Changes to a minibinder against a Rhizobium VapC family toxin

The binder covers a patch of this type II toxin-antitoxin system toxin where two helices meet their adjoining loops. Alanines, leucines, a methionine and prolines make the patch largely nonpolar, with aspartates and arginines around it. All structures and binding outcomes here are computed predictions, and none comes from an assay.

Target sequence: MKILLDTPVLLWVAADSVELDEPARRLILDDGNDLYFSAASIWEIGLRGASSFDGPPVDVRMLRRGLLDAGYREVPLRSEHAMAVGDFEDLPVDSFARLLLAQARYEGLLLMTAKPGLIAQKAGILPI

Starting binder, 92 residues: MIEKLLKEAEEFEKKSKKYSEKEREEKLLEIYKKFSQEYGDKSIDNLSIEDLKKMLEFLILIHKLSKKLKIEFYAYFPIYIKALKRKLKEKE

Computed backbone of the complex, before any changes:
């Protein structure tokens, strides 16, 4: 599977957090899966800080370096992603979450998320 | 460079009981900033096996110390430790 992590999940994975349940850990550890993170998540963390996700302080530069070195693939932000956000304007989630969903749909990735507003979409979602 | 940082972390471990909680946090942050400044923009792909091993030892030690002392700003080191273990396995 090709899996895009949403921002809270990305932080949980990077910290090896107990918030990741065992099924999610198995998907992340499975070498058959390609793991992705978005440049939009890096920007969100840099702009708002990890405290916005109830996490400890984060050095976003080191976080990105560690993810790349661990074999994660970065999804750059493209105009096609930004244009597709309008398809989700009625969703009860913030604009960063809508952008991540738009990126996942456009790039053919499954979005791993715990956000109820995204889980309700079902299509292209890996709920945790 | 990583050898010097590893020695600093080892000396901190030995002396940590002499520091206040504020001093422990400040000292670990100082060690972290040196590491981040040196390695934050560099891929590990070009590091020698010897330097990868020292970096892994450093990160494991710092992460362990941060958890023991309840200092949270090293919380995201597990992903980097995973990256180093993977790279060492590939080079061996």
């Amino acid at each position: 599977m090709k899996i895009l992590l949403d921002t809270p999940v990305l932080l949980w994975v990077a910290a090896d957090s107990v918030e990741l349940d065992e099924p999610a850990r198995r998907l992340i550890l499975d070498d058959g899966n390609d793991l992705y993170f978005s440049a939009a998540s890096i920007w969100e963390i840099g702009l708002r800080g990890a405290s916005s996700f109830d996490g400890p302080p984060v050095d976003v530069r080191m976080l990105r370096r560690g993810l790349l070195d661990a074999g994660y693939r970065e999804v750059p932000l493209r105009s096609e992603h930004a244009m597709a956000v309008g398809d989700f304007e009625d969703l009860p989630v913030d604009s960063f979450a809508r952008l991540l969903l738009a990126q996942a749909r456009y790039e053919g990735l499954l979005l791993m998320t715990a956000k109820p507003g995204l889980i309700a979409q079902k299509a292209g979602i890996l709920p945790i | 460079m990583i050898e010097k940082l590893l020695k600093e972390a080892e000396e901190f471990e030995k002396k940590s009981k002499k520091y206040s909680e504020k001093e422990r946090e400040e000292k670990l942050l100082e060690i972290y900033k040196k590491f981040s400044q040196e390695y934050g923009d560099k891929s590990i792909d070009n590091l020698s096996i010897e330097d990868l091993k020292k970096m892994l030892e450093f990160l494991i030690l710092i992460h362990k110390l941060s958890k023991k002392l309840k200092i949270e700003f090293y919380a995201y080191f597990p992903i980097y430790i995973k990256a180093l273990k993977r790279k060492l396995k590939e080079k061996e």

In the starting design, the binder's fourth helix lays Y76, I79, Y80 and A83 across the patch, while Y32, F35 and S36 on its second helix meet target D59 and M62. Target residues are always marked as such, and all others belong to the binder. Each step is compared with the parent sequence, meaning the best design so far.

Step 1 makes K42I, I44A and P78N. In a loop, K42 grazes target R65 and D69, and I44 rests on that D69. P78, in the fourth helix, lies against target A15 and D16. Introduced into this binder, the changes are a predicted improvement for binding, and all are carried forward. A44 adds a backbone hydrogen bond to target D69, G40 makes one to target R65, and K82 forms a salt bridge with target D16. Since I42 and N78 touch only lightly, the gain may come from letting the loop and helix settle into these polar contacts.

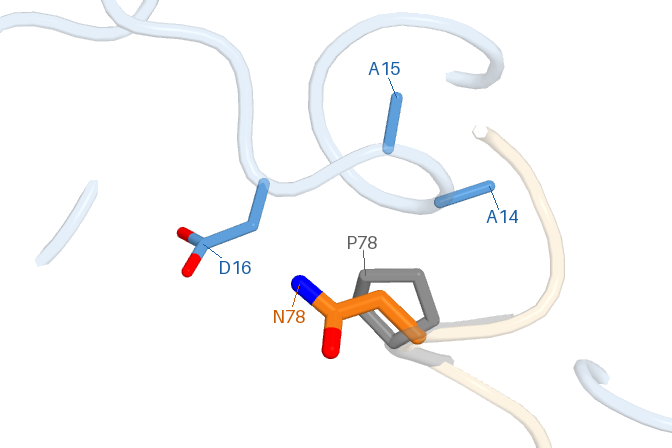
P78N beside target A14, A15 and D16, with the old side chain gray, the new one orange and target residues blue. These views use one predicted model apiece and draw its polar contacts as dashes; the description keeps to bonds found in a majority of the models.

Step 2 makes F77I, Y80I and K82L in the fourth helix. F77 has no lasting target contact, Y80 covers target M62, R65, G66 and D69, and K82 pairs with target D16. With these changes, predicted binding weakens sharply, and the parent sequence stays. The variant cannot be placed reliably on the target. Isoleucine probably cannot cover what the tyrosine ring does, and leucine cannot form a salt bridge, but the costs are not separable.

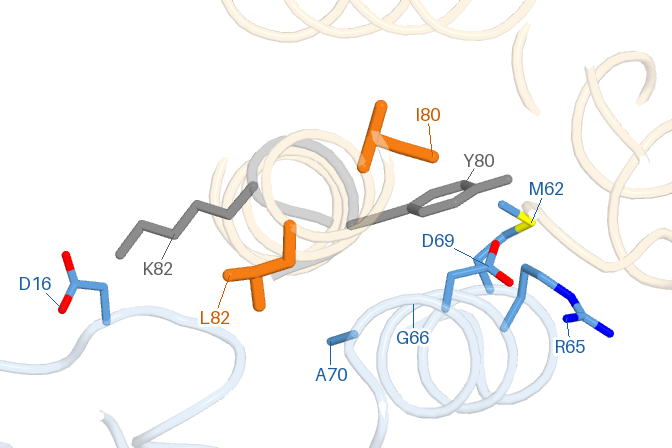
Y80I and K82L overlaid on the parent's pose, with target D16, M62, R65, G66, D69 and A70.

Step 3 makes E30K and E72D. E30, in the second helix, makes no regular contact, and loop residue E72 brushes target P56 and P57. Relative to the parent sequence, predicted binding persists essentially unchanged, and neither change is kept. K30 stays clear of the target and D72 rests on target P56. Both positions seem peripheral enough to tolerate these swaps.

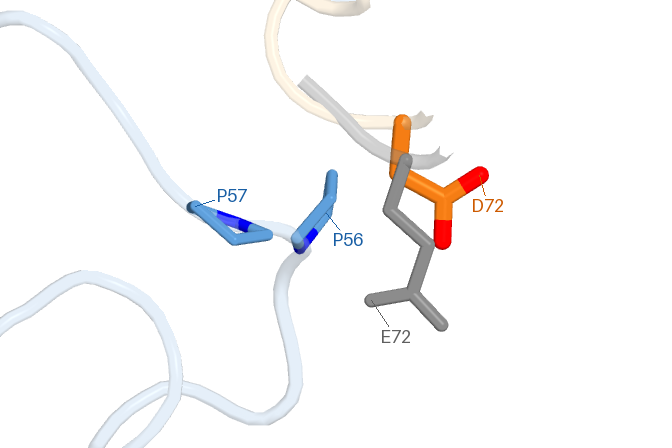
E72D near target P56 and P57.

Step 4 makes A44L, N78D and R86G. A44 bonds through its backbone to target D69, N78 skims target A14, A15 and D16, and R86 just reaches target D31. Modelled binding deteriorates after these changes, so they are dropped. L44 retains the bond, but G40 loses its bond to target R65, and D78 puts a negative charge beside target D16. Repulsion is a plausible cause, and glycine at 86 may also loosen the helix.

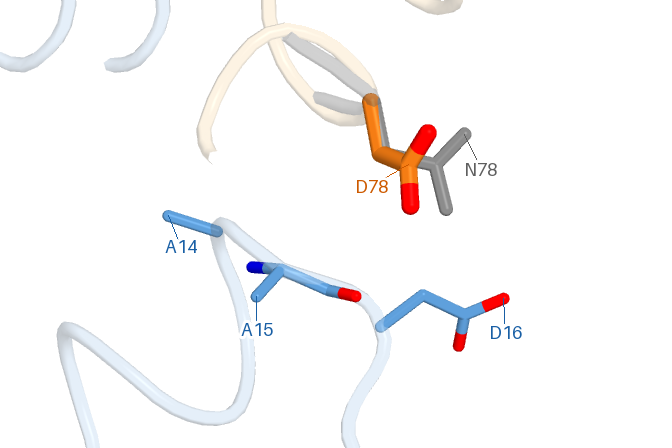
N78D with target A14, A15 and D16.

Step 5 makes I42D, N78L and K82N. I42 grazes target R65 and D69, N78 skims target A14 to D16, and K82 pairs with that D16. Together they are a large predicted setback for binding and are not kept. D42 gains a backbone hydrogen bond to target R65 as G40 loses its own. Neither L78 nor N82 reaches target D16, which may contribute, though the rearranged loop could matter as much.

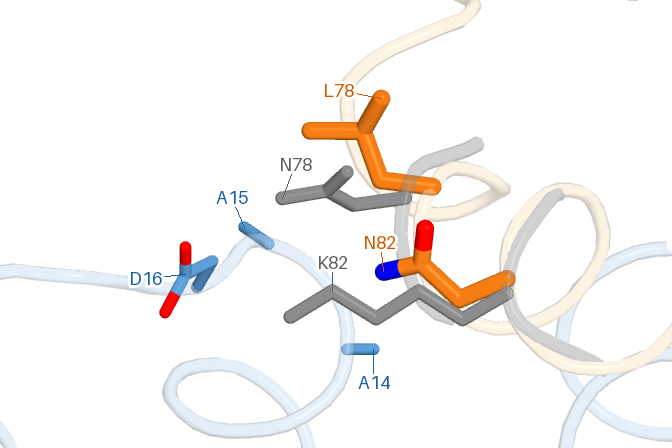
N78L and K82N with target A14, A15 and D16.

Step 6 makes Q37N and Y76E. Q37, in the second helix, has no stable contact, whereas Y76 sits among target L11, A14, A15, A50, P56 and V58. With this pair, predicted binding improves, and the variant becomes the parent sequence. E76 takes up a different site, lying along target D59, M62 and L63 and hydrogen bonding to the D59 backbone. K33 now forms a salt bridge with target D59 as Y32 lets go of it, and N37 just reaches target R61. A carboxylate can accept a bond from an exposed backbone amide, which may outweigh the lost ring contacts, although Y76E is not tested alone.

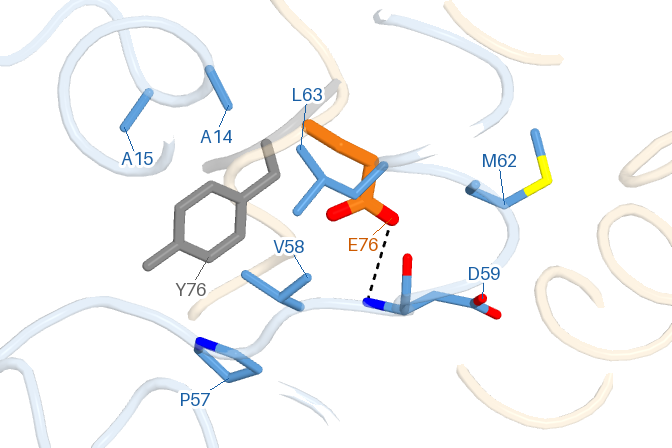
Y76E with target A14, A15, P57, V58, D59, M62 and L63.

Step 7 makes D41S, A75F and A83W. Loop residue D41 lightly touches target R61 and R65. In the fourth helix, A75 fits against target A15 and P56 and shares a backbone hydrogen bond with target P57, while A83 fits against target D69 and A70. Against the parent sequence, predicted binding deteriorates steeply, and the changes are discarded. No dependable binding arrangement emerges. Large rings probably lack room where the alanines approach the target so closely.

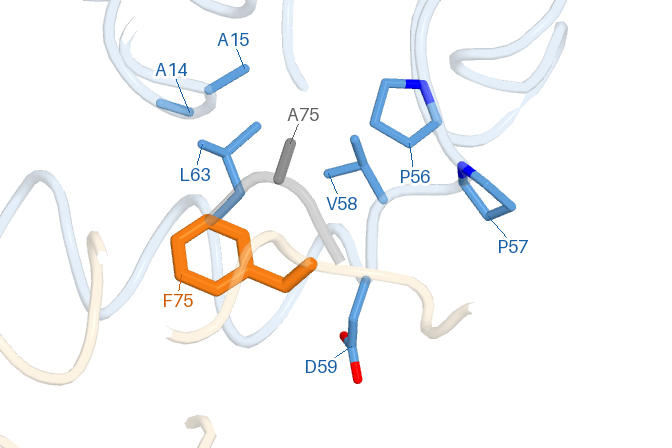
A75F with target A14, A15, P56, P57, V58, D59 and L63.

Step 8 makes N37T, I42L and A75S. N37 brushes target R61, I42 grazes target R65 and D69, and A75 meets target A15, P56 and P57. Computed binding is much weaker afterward, so the parent sequence stands. T37 loses its light contact, L42 and S75 keep theirs, and the charge of E76 comes close to that of target D59. That repulsion may count, but such modest shifts do not explain so large a drop.

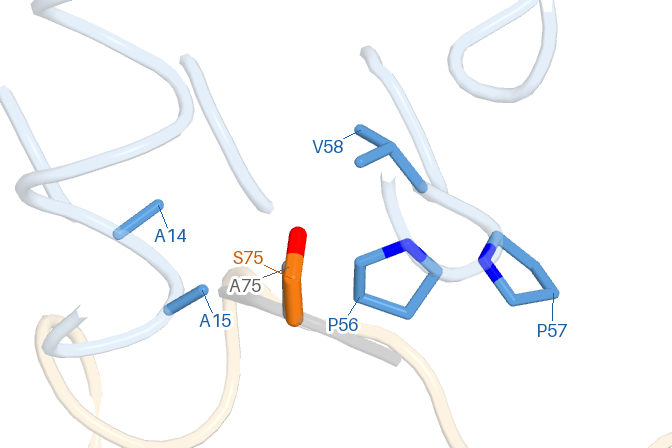
A75S with target A14, A15, P56, P57 and V58.

Step 9 makes I42R and F73I, both in loops. I42 grazes target R65 and D69, and F73 grazes target P56 and P57. Introduced together, they are a predicted setback for binding and are left behind. R42 gains a backbone hydrogen bond to target R65, while I73 touches as lightly as before. The contacts offer no clear cause.

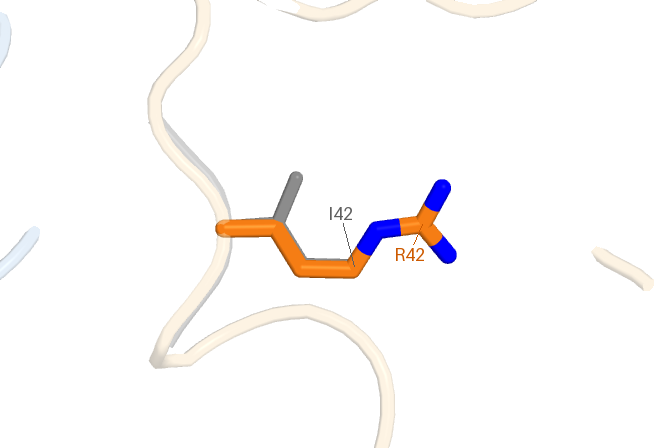
I42R, with no target residue close enough to be drawn.

Step 10 makes E72N, E76R and A83G. E72 rests on target P56 and P57, E76 bonds to the backbone of target D59, and A83 meets target D69 and A70. With these changes, predicted binding weakens greatly, and none is kept. R76 shifts to target A14 and A15, G83 makes only faint contact, and N72 retains only target P56. The K33 salt bridge and the backbone bonds of G40 and A44 disappear. Arginine cannot stand in for glutamate as an acceptor and glycine removes a methyl group, so both may unseat the helix.

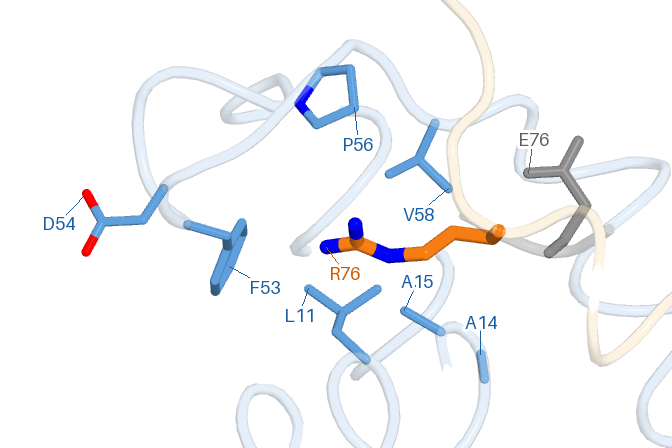
E76R with target L11, A14, A15, F53, D54, P56 and V58.

Step 11 makes Y32F and S43A. Y32 brushes target D59 and M62, and loop residue S43 brushes target R65 and D69. Compared with the parent sequence, predicted binding deteriorates, and the pair is dropped. F32 lies more firmly on the same residues, A43 still touches lightly, and E76 loses some contact with target D59. Both changes remove a hydroxyl near charged target residues, which may suit these polar margins less well.

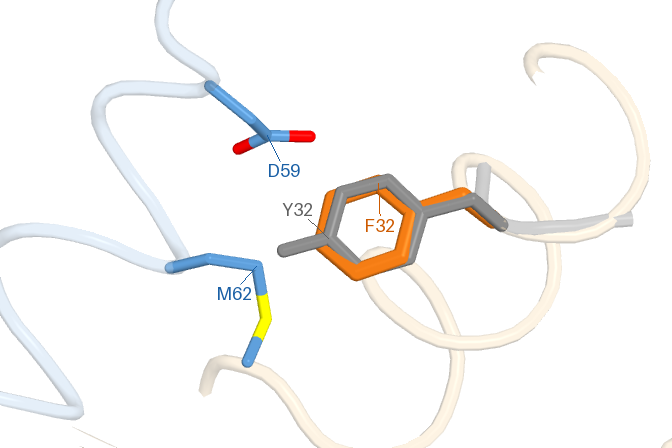
Y32F beside target D59 and M62.

Step 12 makes F73R and F77L. F73 grazes target P56 and P57, and F77 makes no consistent contact. Modelled binding improves after these changes, and both enter the parent sequence. R73 lies against target P57 and L77 just reaches target M62. E76 gains contact with target V58, N78 with target A15 and Y32 with target D59, while E72, Y74 and A75 give up some contact with the target prolines. Arginine can rest its long stem on a proline while leaving its charge in water, and the smaller leucine may help the helix settle.

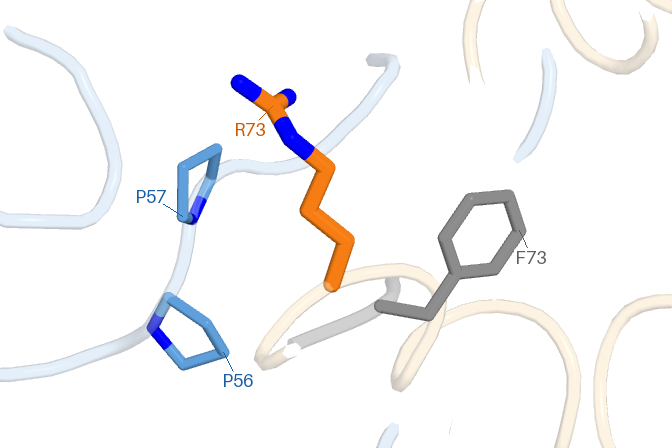
F73R beside target P56 and P57.

Step 13 makes Y32W, K33R and L77I. Y32 rests on target D59 and M62, K33 pairs with that D59, and L77 brushes that M62. In this binder, the set is a large predicted setback for binding and is not kept. W32 keeps its contacts and hydrogen bonds to target D59, but R33 and I77 both lose touch with the target. The new bond may displace the salt bridge without making up for it, and isoleucine suits a helix less well than leucine.

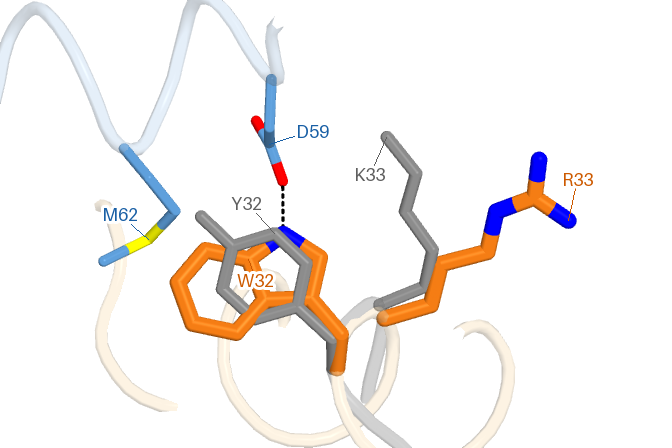
Y32W and K33R with target D59 and M62.

Step 14 makes E76A and A83V. E76 lies against target V58 and L63 and bonds to the target D59 backbone, while A83 meets target D69 and A70. With this pair, predicted binding weakens markedly, and the parent sequence stays. A76 touches target M62 and L63 but cannot make the hydrogen bond. V83 keeps its neighbors, yet I79 loses target Y72. The missing bond and a branched side chain propping up the helix are both plausible causes.

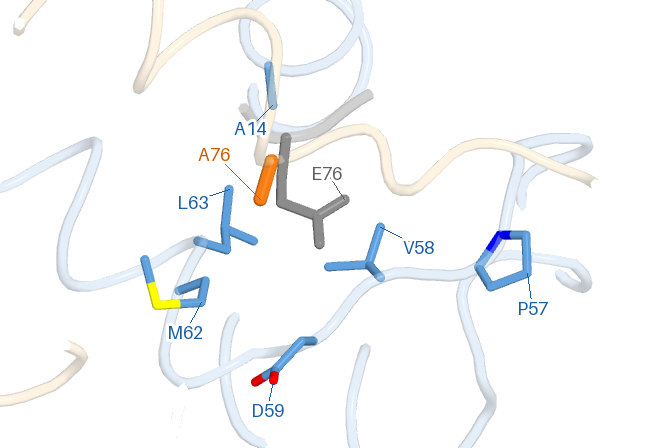
E76A with target A14, P57, V58, D59, M62 and L63.

Step 15 makes I42K, R73P and E76Y. I42 grazes target R65 and D69, R73 lies on target P57, and E76 bonds to the target D59 backbone. Relative to the parent sequence, predicted binding deteriorates, and the changes are set aside. Y76 returns to its earlier site and bonds to the target P56 backbone, K42 bonds through its backbone to target R65, and P73 touches only lightly. The result fits a preference for glutamate at 76 despite tyrosine's wider contact, though the other changes may share the cost.

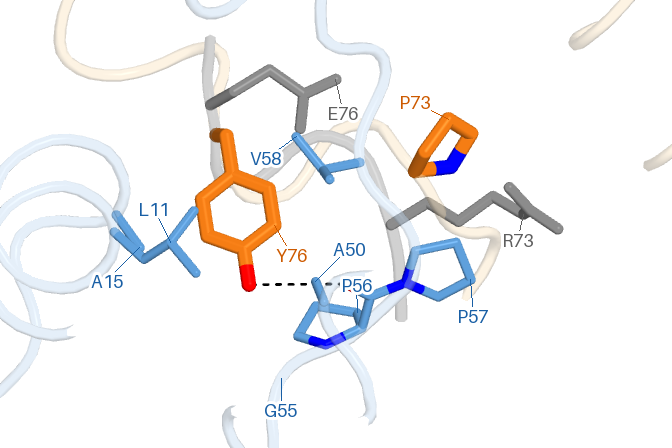
E76Y and R73P with target L11, A15, A50, G55, P56, P57 and V58.

Step 16 makes N37Y and I42Q. In the current parent, N37 hydrogen bonds to target R61, and I42 grazes target R65 and D69. Computed binding remains comparable afterward, and neither change is adopted. Y37 only brushes target R61, and Q42 touches as lightly as isoleucine. The N37 bond therefore looks dispensable, and position 42 appears not to need a hydrophobic side chain.

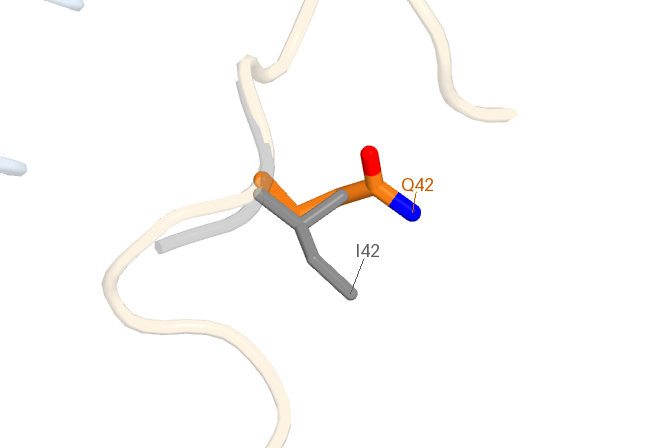
I42Q, with no target residue near enough to be shown.

Step 17 makes E72R, N78F and K87H. E72 brushes target P56 and P57. N78 rests on target A15 and D16 and bonds to the A15 backbone, and K87, in the fourth helix, lies on target D69. Introduced together, the changes are predicted to be neutral for binding and are not carried forward. R72 rests on target P56, F78 covers target A14 to D16, and H87 bonds to the target D69 backbone. These gains may offset the loss of the N78 bond, the K82 salt bridge and the contact between I79 and target L67.

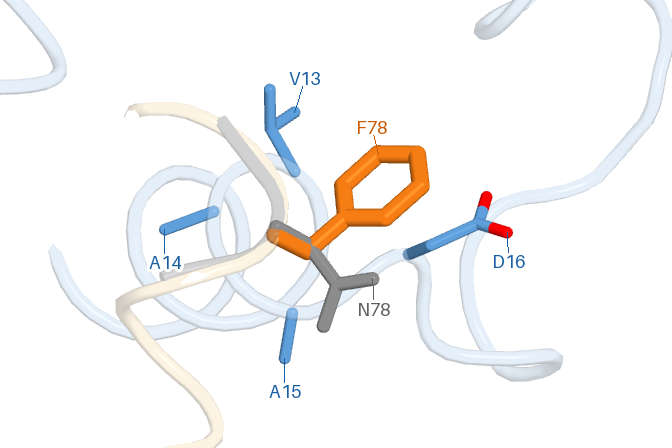
N78F with target V13, A14, A15 and D16.

Step 18 makes E72P and K87Y. E72 brushes target P56 and P57, and K87 lies on target D69. With these changes, predicted binding weakens substantially, and both are dropped. P72 rests on target P57, Y87 leaves the target, and Y74 moves onto target P57 to D59. R73, Y32 and I79 lose target P57, D59 and G66, respectively. Since position 72 tolerates either charge, proline may be distorting the loop, though K87Y could also contribute.

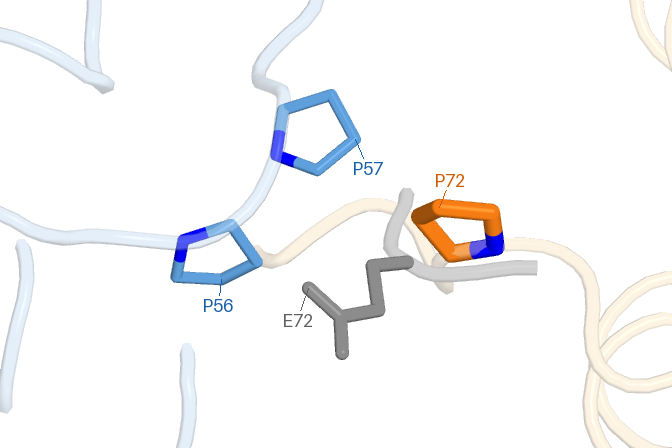
E72P beside target P56 and P57.

The best design overall comes from step 12 and carries Q37N, K42I, I44A, F73R, Y76E, F77L and P78N. It is predicted to bind far better than the starting design, with a confidently modelled interface.

Final sequence: MIEKLLKEAEEFEKKSKKYSEKEREEKLLEIYKKFSNEYGDISADNLSIEDLKKMLEFLILIHKLSKKLKIERYAELNIYIKALKRKLKEKE

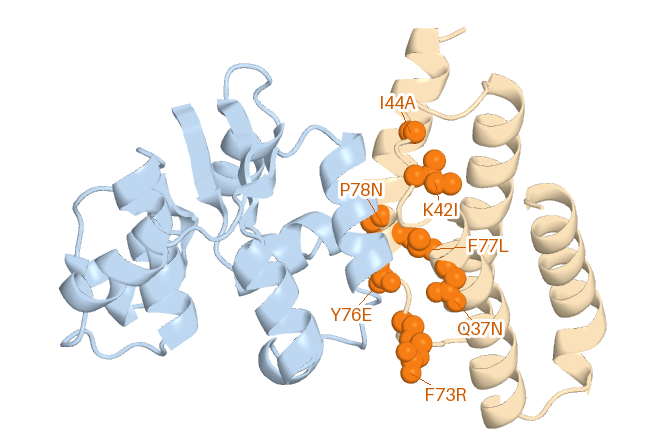
The whole final complex, with the target pale blue, the binder pale orange and side chains that differ from the start as orange spheres.

For this target, the predictions favor a helix laid across the nonpolar patch, with hydrophobic I79 against target A14, G66, L67, A70 and Y72, and aromatic Y80 over target M62, R65 and G66. They favor alanine at the close approaches, 75 and 83, and glutamate at 76 to bond with the target D59 backbone. Around that D59 and target M62, the favored design has Y32, K33, F35 and S36, supplying rings, a positive charge and a hydrogen bond donor. Its loop meets target R61 through the charge of D41, and target R65 and D69 through the backbones of G40 and A44, while R73 rests on target P57. N78 and K82 suit the edge at target A15 and D16, although a ring at 78 with no K82 salt bridge fares comparably in one variant.

The predictions lean against replacing either close alanine, shrinking Y80, putting an acid at 78 beside target D16, placing a charge at 42, or putting proline at 72 or 73. Every step combines changes, so these preferences are inferences about individual positions.